The target is the bacterial Immunity protein 7.

Target sequence: MKHSWRITKYWQRTPEGYLGSPTEEWTDFSDVGKRVSIEDYLVVEDAYLDAIRRFCIGIGVESLRIQSLERRDSRGYHEGQSLDLYGIERVVRDVLRNVIWCKLVSDSAEVHFGYDYYMYVVSSVDAEAALAEADPLLNIEPFLSPYLPEMDE

Starting minibinder: GEEQRERQQRLLRHFLRFLSPMLARQRERDERGDPDNEDEAEVDREVLAEHGAAMRRLGIHALEGTVAILLSGNTTAEVLAAAIAAAERVLAAV

Predicted complex (target, then binder):
């Protein structure tokens, strides 16, 4: 796939020039009710979900499949499960809340999740126009996802 | 406490999720005899440095040497496999 972006809520760079979360910043769902109020958290969560929705719609992706599912739970997700946009948003919310971890994949698009609310979107079609409409609190920039699949066939 | 331990475990799982595809890409390059890809190497170094900083913030010091070796550019398949094994051992001990 030809296009890859990194989506975060972070704007500051370290002296080495890397994007990084400030020490005082909340970085995990366990910070809700402590370092961040639920209200402020939901604003950010909604921005991440909106970015995914805009990405999928903007490039014409109607479904993604769960890949590499971890932390099995009572929600009934399974490996290879095909999700429509509603299901994609549900899964992304559960990943952001530490309920599960997985990748979301198709032949033309992927969504990957790193630590500390680092998220990556990868596509065969240029999604720049769609992502440009995302909430300005998000820092979206070209960046090769470190979670791209192995070259195995 | 228990919350801190869980947060440390989540970070270590993320580190493993990062190292696994890095090893797979290196094995693919070795099998084909391809030259190093500078763009992939730059991404890998940035993510490695970020993981190292995150581990220090959470009090995980056992992998500092491992991260330093990888950041120095020593990313052979043997070194990456050893890094995965070390991270798995630290995760099991948390």
């Amino acid at each position: 796939m030809k296009h890859s972006w990194r989506i975060t809520k972070y704007w500051q760079r370290t002296p080495e020039g890397y994007l990084g979360s400030p020490t005082e910043e909340w970085t995990d769902f366990s910070d809700v009710g402590k370092r961040v109020s639920i209200e402020d958290y939901l604003v950010v969560e909604d921005a991440y979900l909106d970015a995914i929705r805009r990405f999928c719609i903007g490039i014409g992706v109607e479904s993604l499949r769960i890949q590499s599912l971890e932390r099995r739970d009572s929600r009934g997700y399974h490996e290879g499960q095909s999700l429509d946009l509603y299901g994609i948003e549900r899964v992304v919310r559960d990943v952001l809340r530490n309920v599960i971890w997985c990748k979301l994949v198709s032949d033309s698009a992927e969504v990957h999740f790193g630590y500390d609310y680092y998220m990556y979107v990868v596509s065969s079609v240029d999604a720049e126009a769609a992502l440009a409409e995302a909430d300005p609190l998000l820092n979206i920039e070209p960046f090769l996802s470190p979670y791209l699949p192995e070259m195995d066939e | 406490g228990e919350e801190q331990r869980e947060r440390q475990q989540r970070l270590l799982r993320h580190f493993l999720r990062f190292l696994s595809p890095m090893l797979a890409r290196q094995r693919e390059r070795d099998e084909r005899g391809d030259p190093d890809n500078e763009d992939e190497a730059e991404v890998d170094r940035e993510v490695l440095a970020e993981h190292g900083a995150a581990m220090r913030r959470l009090g995980i010091h056992a992998l500092e040497g491992t991260v330093a070796i990888l950041l120095s550019g020593n990313t052979t398949a043997e070194v990456l496999a050893a890094a995965i094994a070390a991270a798995e051992r630290v995760l099991a001990a948390v």

All structures here, and all verdicts on binding, are computed rather than measured.

The first mutant is R32M+E50I. In the starting binder, R32 on helix 1 has no lasting contact, while E50 on helix 2 forms a salt bridge with target R6 and lies against target Y118. Carrying these edits, the design is probably a far weaker binder than the start, which remains the current lead. The mutant cannot be placed reliably on the target. Losing the charge pair is a plausible cause, though the edits are not separated here.

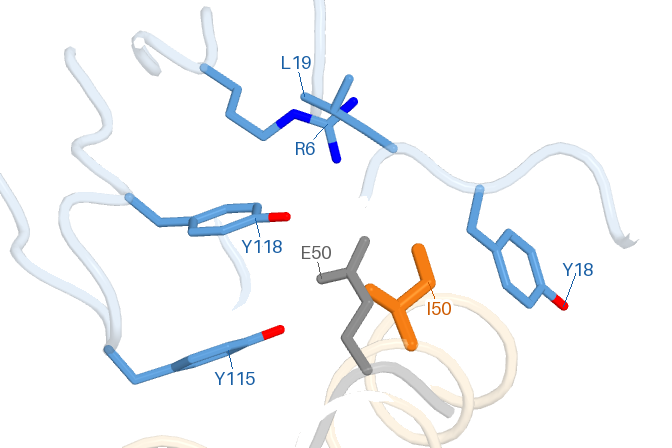
E50I overlaid on the earlier pose, with the old side chain gray, the new one orange, and target R6, Y115 and Y118 blue. Dashes in these pictures mark polar contacts in a single prediction; only those that persist from model to model count as bonds in the text.

E50V alone replaces the same glutamate beside target R6 and Y118. This edit is predicted to weaken affinity sharply, and the current lead stays. Again no dependable complex emerges. With only one residue changed, the result suggests that a branched hydrocarbon cannot stand in for the long, polar glutamate.

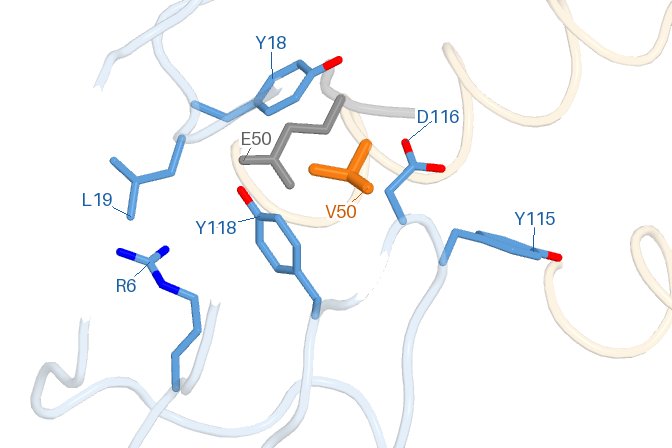
E50V with target R6, Y115, D116 and Y118.

D39E+E46F changes helix 2, where D39 has no regular partner and E46 pairs with target R6 while touching target Y18 and F143. The computed effect on binding is a large improvement, and this mutant becomes the current lead. F46 keeps only the contact with target Y18, while binder E39 and E40 now reach target L144. Binder E50 gains a backbone hydrogen bond with target Y115, and binder R57 loses its bond to target S21. Extra reach at 39 or aromatic contact at 46 could be responsible.

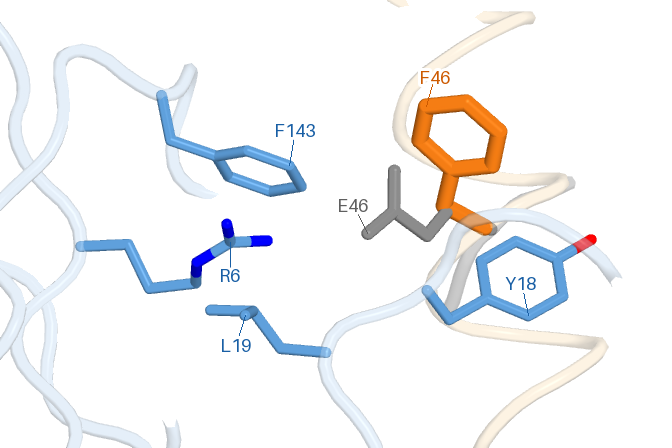
E46F with target R6, Y18, L19 and F143.

R45A shortens a helix 2 arginine that only grazes target Y18. The edit greatly weakens predicted binding and is dropped. No trustworthy bound arrangement is found, which so slight a contact does not explain. The arginine may matter to the binder's own structure or charge balance.

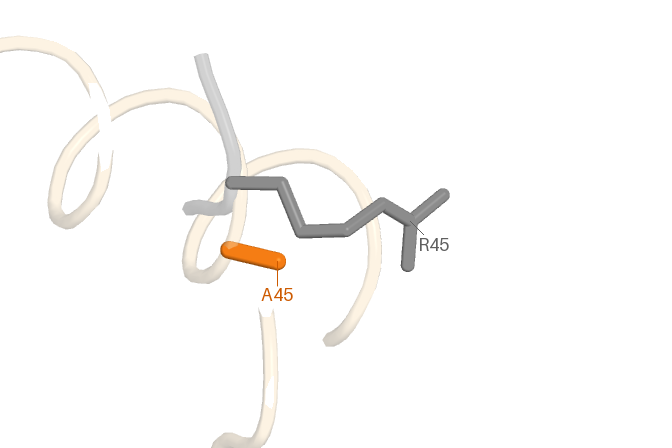
R45A overlaid on the earlier pose, with no target residue near enough to draw.

In R10M+E50Y, the outgoing R10 of helix 1 forms a salt bridge with target D28, hydrogen-bonds to target S30 and touches target N98. Binder E50 at this stage rests against target Y115 and Y118 and hydrogen-bonds to them. With these edits, the binder is probably far weaker than the current lead, which is kept. It docks differently, with M10 against target Y118, F143 and P146, and Y50 against target S68, W101, K103 and Y147. The original polar contacts likely help set its orientation.

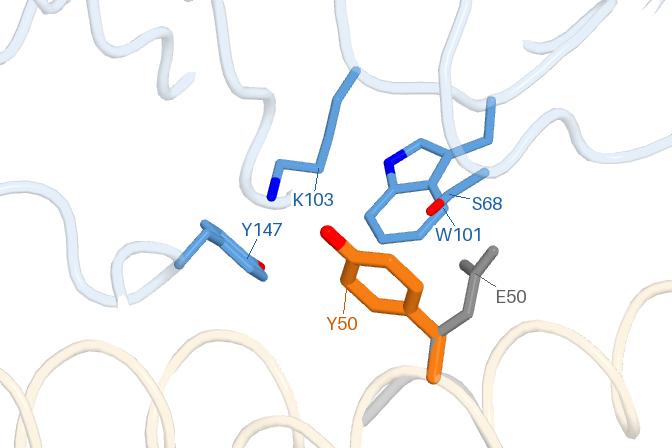
E50Y with target S68, W101, K103 and Y147, the old binder overlaid on the new pose.

E40Q neutralizes a helix 2 glutamate that leans on target L144 and sits near the likewise negative target E150. The edit is expected to improve affinity and joins the current lead. Q40 still touches target L144, and binder R29 gains a salt bridge with target E150. An amide of similar size probably keeps the fit while relieving repulsion.

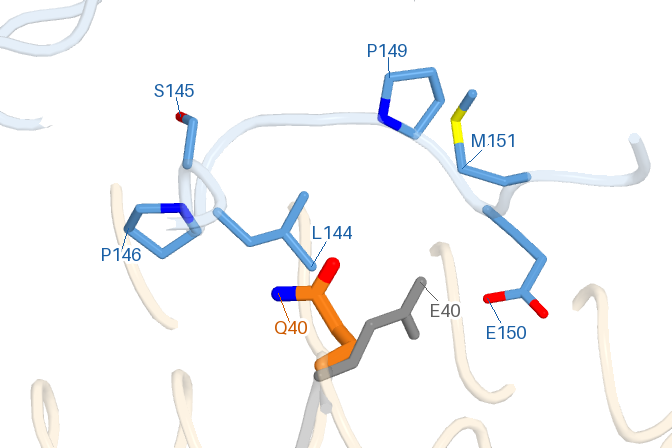
E40Q with target L144, S145, P146 and E150.

E6H+D44F replaces binder E6, which has no stable contact from helix 1, and binder D44, which brushes target P146 from helix 2. Judged against the current lead, the modelled effect on binding is a reduction, so neither edit is kept. Neither new side chain settles on the target. Binder R7 loses its hydrogen bond to target T27, and binder E3 comes near the negative target D31, so the cost may be indirect.

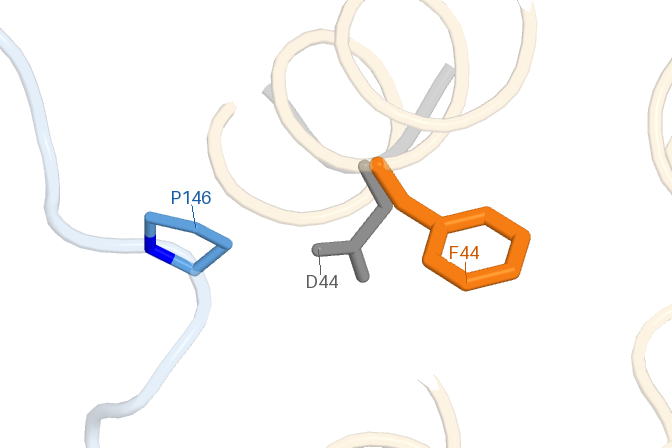
D44F with target P146.

V43S+F46E alters helix 2, where V43 sits against target F143, L144 and P146, and F46 against target Y18 and F143. Carrying both edits, the design is probably a stronger binder, and it takes over as the current lead. S43 still meets target F143 and L144. The restored E46 keeps the aromatic neighbours, regains the salt bridge with target R6 and hydrogen-bonds to the backbone of target L19. Binder Q40 also bonds to the backbone of target S145. These polar links may explain the gain, though neither edit can be credited alone.

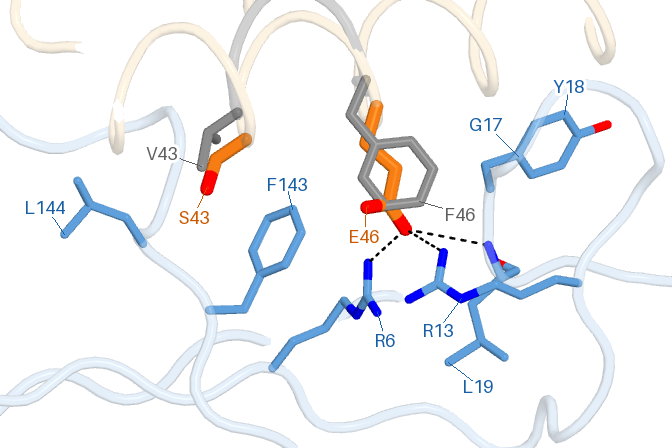
V43S+F46E with target R6, Y18, L19, F143 and L144.

E39L+A54M changes the helix 2 residues that touch target L144 and Y115, respectively. The pair leaves predicted affinity about as it is, and the current lead stands. L39 only skims target L144, while M54 stays on target Y115. Binder E50 and R57 gain hydrogen bonds to target S21, but binder E46 loses its bond to target L19, so gains and losses may cancel.

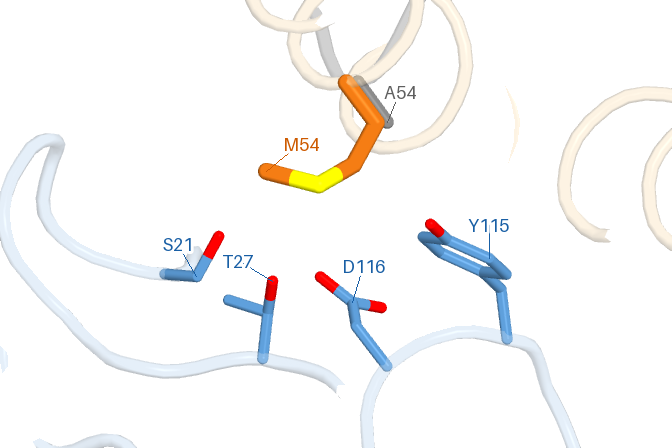
A54M with target S21, T27, Y115 and D116.

H14E+E39K edits a helix 1 histidine lying against target G114 and Y115, along with the glutamate on target L144. The predicted effect on binding is a large reduction, and the mutant is set aside. The binder shifts: E14 still touches target Y115 and hydrogen-bonds to target W101, but K39 has no lasting partner. Binder R7 loses contacts with target T27 and D28, as does binder P21 with target Y147. Either change of charge could cause the displacement.

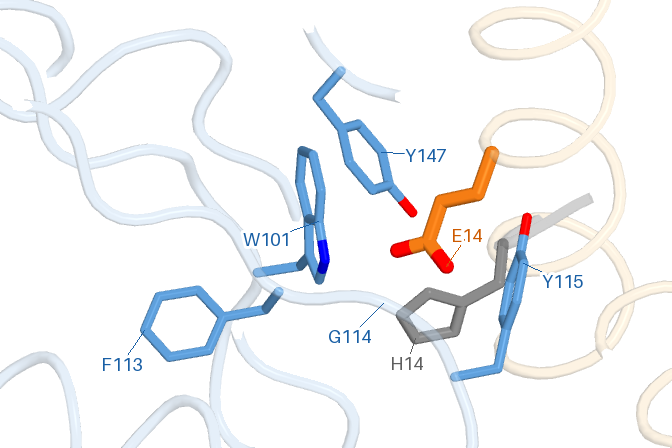
H14E with target W101, G114, Y115 and Y147.

R25D+E50L replaces a helix 1 arginine that hydrogen-bonds to the target backbone at P146 and L148 and lies along target P149 and E150. Binder E50 by now makes only glancing contact with target Y18, Y115 and Y118. The edits severely weaken computed binding and are not carried forward. The mutant has no convincing placement. Aspartate cannot donate arginine's hydrogen bonds and may repel target E150, but a hydrophobic residue at 50 could be enough by itself, as with E50V.

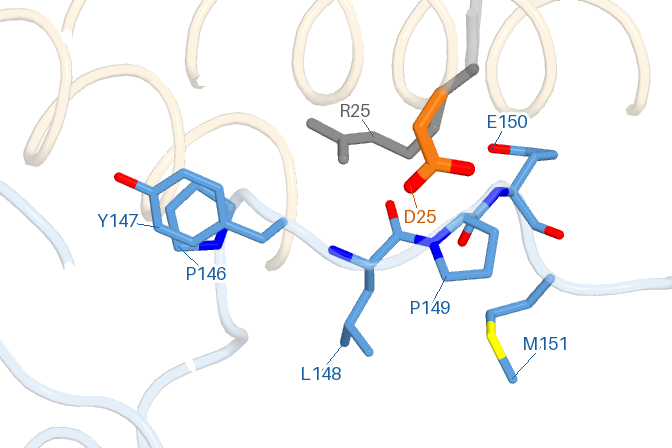
R25D overlaid on the earlier pose, with target P146, L148, P149 and E150.

R7Y+R32E changes both ends of helix 1. Binder R7 hydrogen-bonds to target T27, touches target D28 and pairs with target D31, while binder R32 now bonds to the backbone of target M151 and pairs with target D152. So edited, the binder is probably weaker than the current lead, which stays. Y7 keeps the contacts with target T27 and D28 and adds target Y115, but E32 disengages and binder H14 leaves target G114. A new bond from binder R10 to target S30 apparently does not make up for the lost salt bridges.

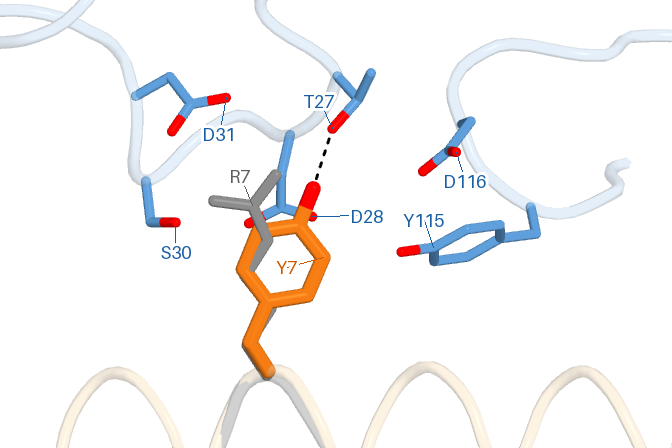
R7Y with target T27, D28, D31 and Y115.

H14E+A49S combines the edit beside target G114 and Y115 with one at a helix 2 alanine resting on target Y18. Affinity is expected to fall steeply, and both edits are dropped. E14 keeps its neighbours and hydrogen-bonds to target Y147 and the target Y115 backbone, while S49 hardly reaches target E16 and Y18. Binder R7, E28 and R32 lose contacts with target D28, E150 and M151, respectively. Both H14E mutants fare poorly, suggesting that an acid suits this site badly, though it is never tested alone.

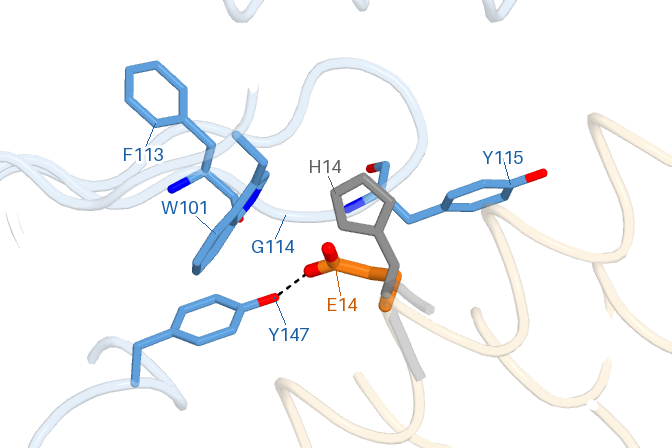
H14E with target F113, G114, Y115 and Y147.

L11E+E46D puts a charge on helix 1 where L11 covers target Y115, and shortens the glutamate that engages target R6, Y18, L19 and F143. The modelled effect on binding is a large reduction, leaving the current lead in place. The binder moves, and neither new residue holds a contact. Likely causes are the lost hydrophobic cover, the shorter reach of aspartate, or both.

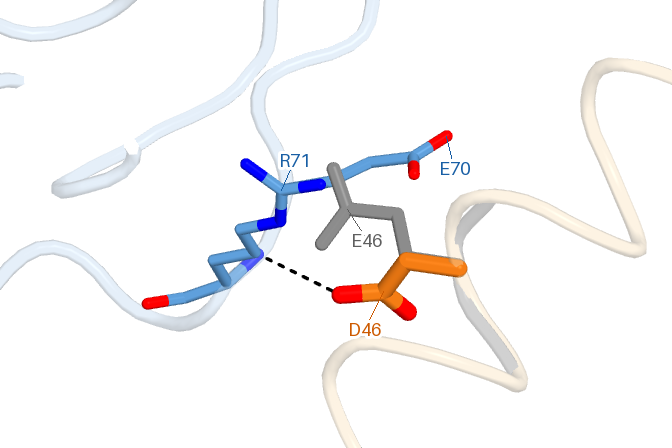
E46D with target E70 and R71, the old binder overlaid on the new pose.

R7F+R25W puts aromatic rings in place of the arginine at target T27, D28 and D31 and the one bonded to the backbone of target P146 and L148. The edits weaken predicted binding by a wide margin and are not kept. No reliable complex is obtained, probably because the rings lack arginine's charge and flexible hydrogen bonding.

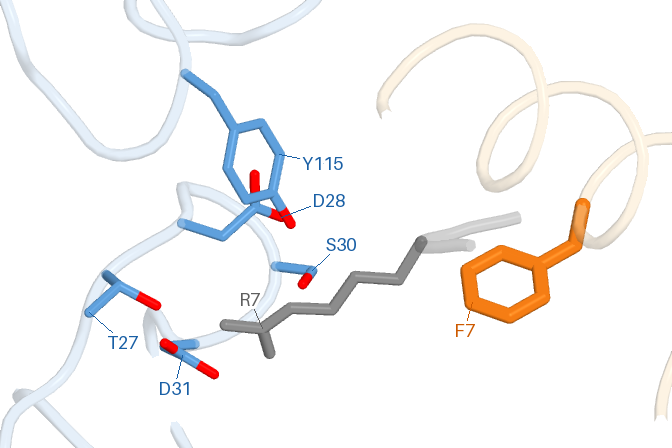
R7F overlaid on the earlier pose, with target T27, D28, D31 and Y115.

The best design overall carries D39E+E40Q+V43S, with position 46 back at glutamate. It is predicted to bind far better than the start, through a confidently modelled interface.

Final sequence: GEEQRERQQRLLRHFLRFLSPMLARQRERDERGDPDNEEQAESDREVLAEHGAAMRRLGIHALEGTVAILLSGNTTAEVLAAAIAAAERVLAAV

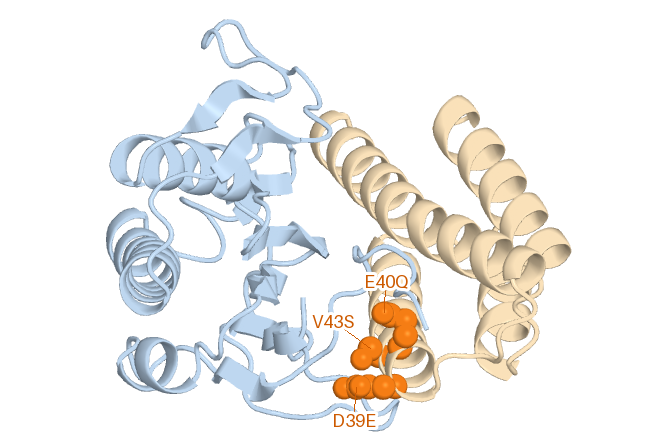
The final complex, with the target pale blue, the binder pale orange and the side chains of D39E+E40Q+V43S as orange spheres.

Against this target, the predictions favor arginines facing the acidic patches. Binder R7 and R10 meet target D31 and D28, binder R17 and R57 meet target E70 and D116, and binder R25, R29 and R32 line the target's tail from P146 to D152. Between these, uncharged side chains are preferred: binder L11, H14 and A54 around target Y115, and binder F18, P21 and V47 around target P146 and Y147.

On helix 2, the favored combination is glutamate at 39, neutral glutamine at 40 and small serine at 43, all against target L144, with glutamate at 46 reaching target R6. Binder R45 and E50 are worth keeping even where their contacts look slight, since a single edit at either is predicted to be very costly. The predictions argue against hydrophobic or aromatic residues at 50 and an acid at 40. On the less certain evidence of paired edits, they also disfavor acids at 11 or 14, aspartate at 46, and replacing the arginines at 7, 10, 25 or 32.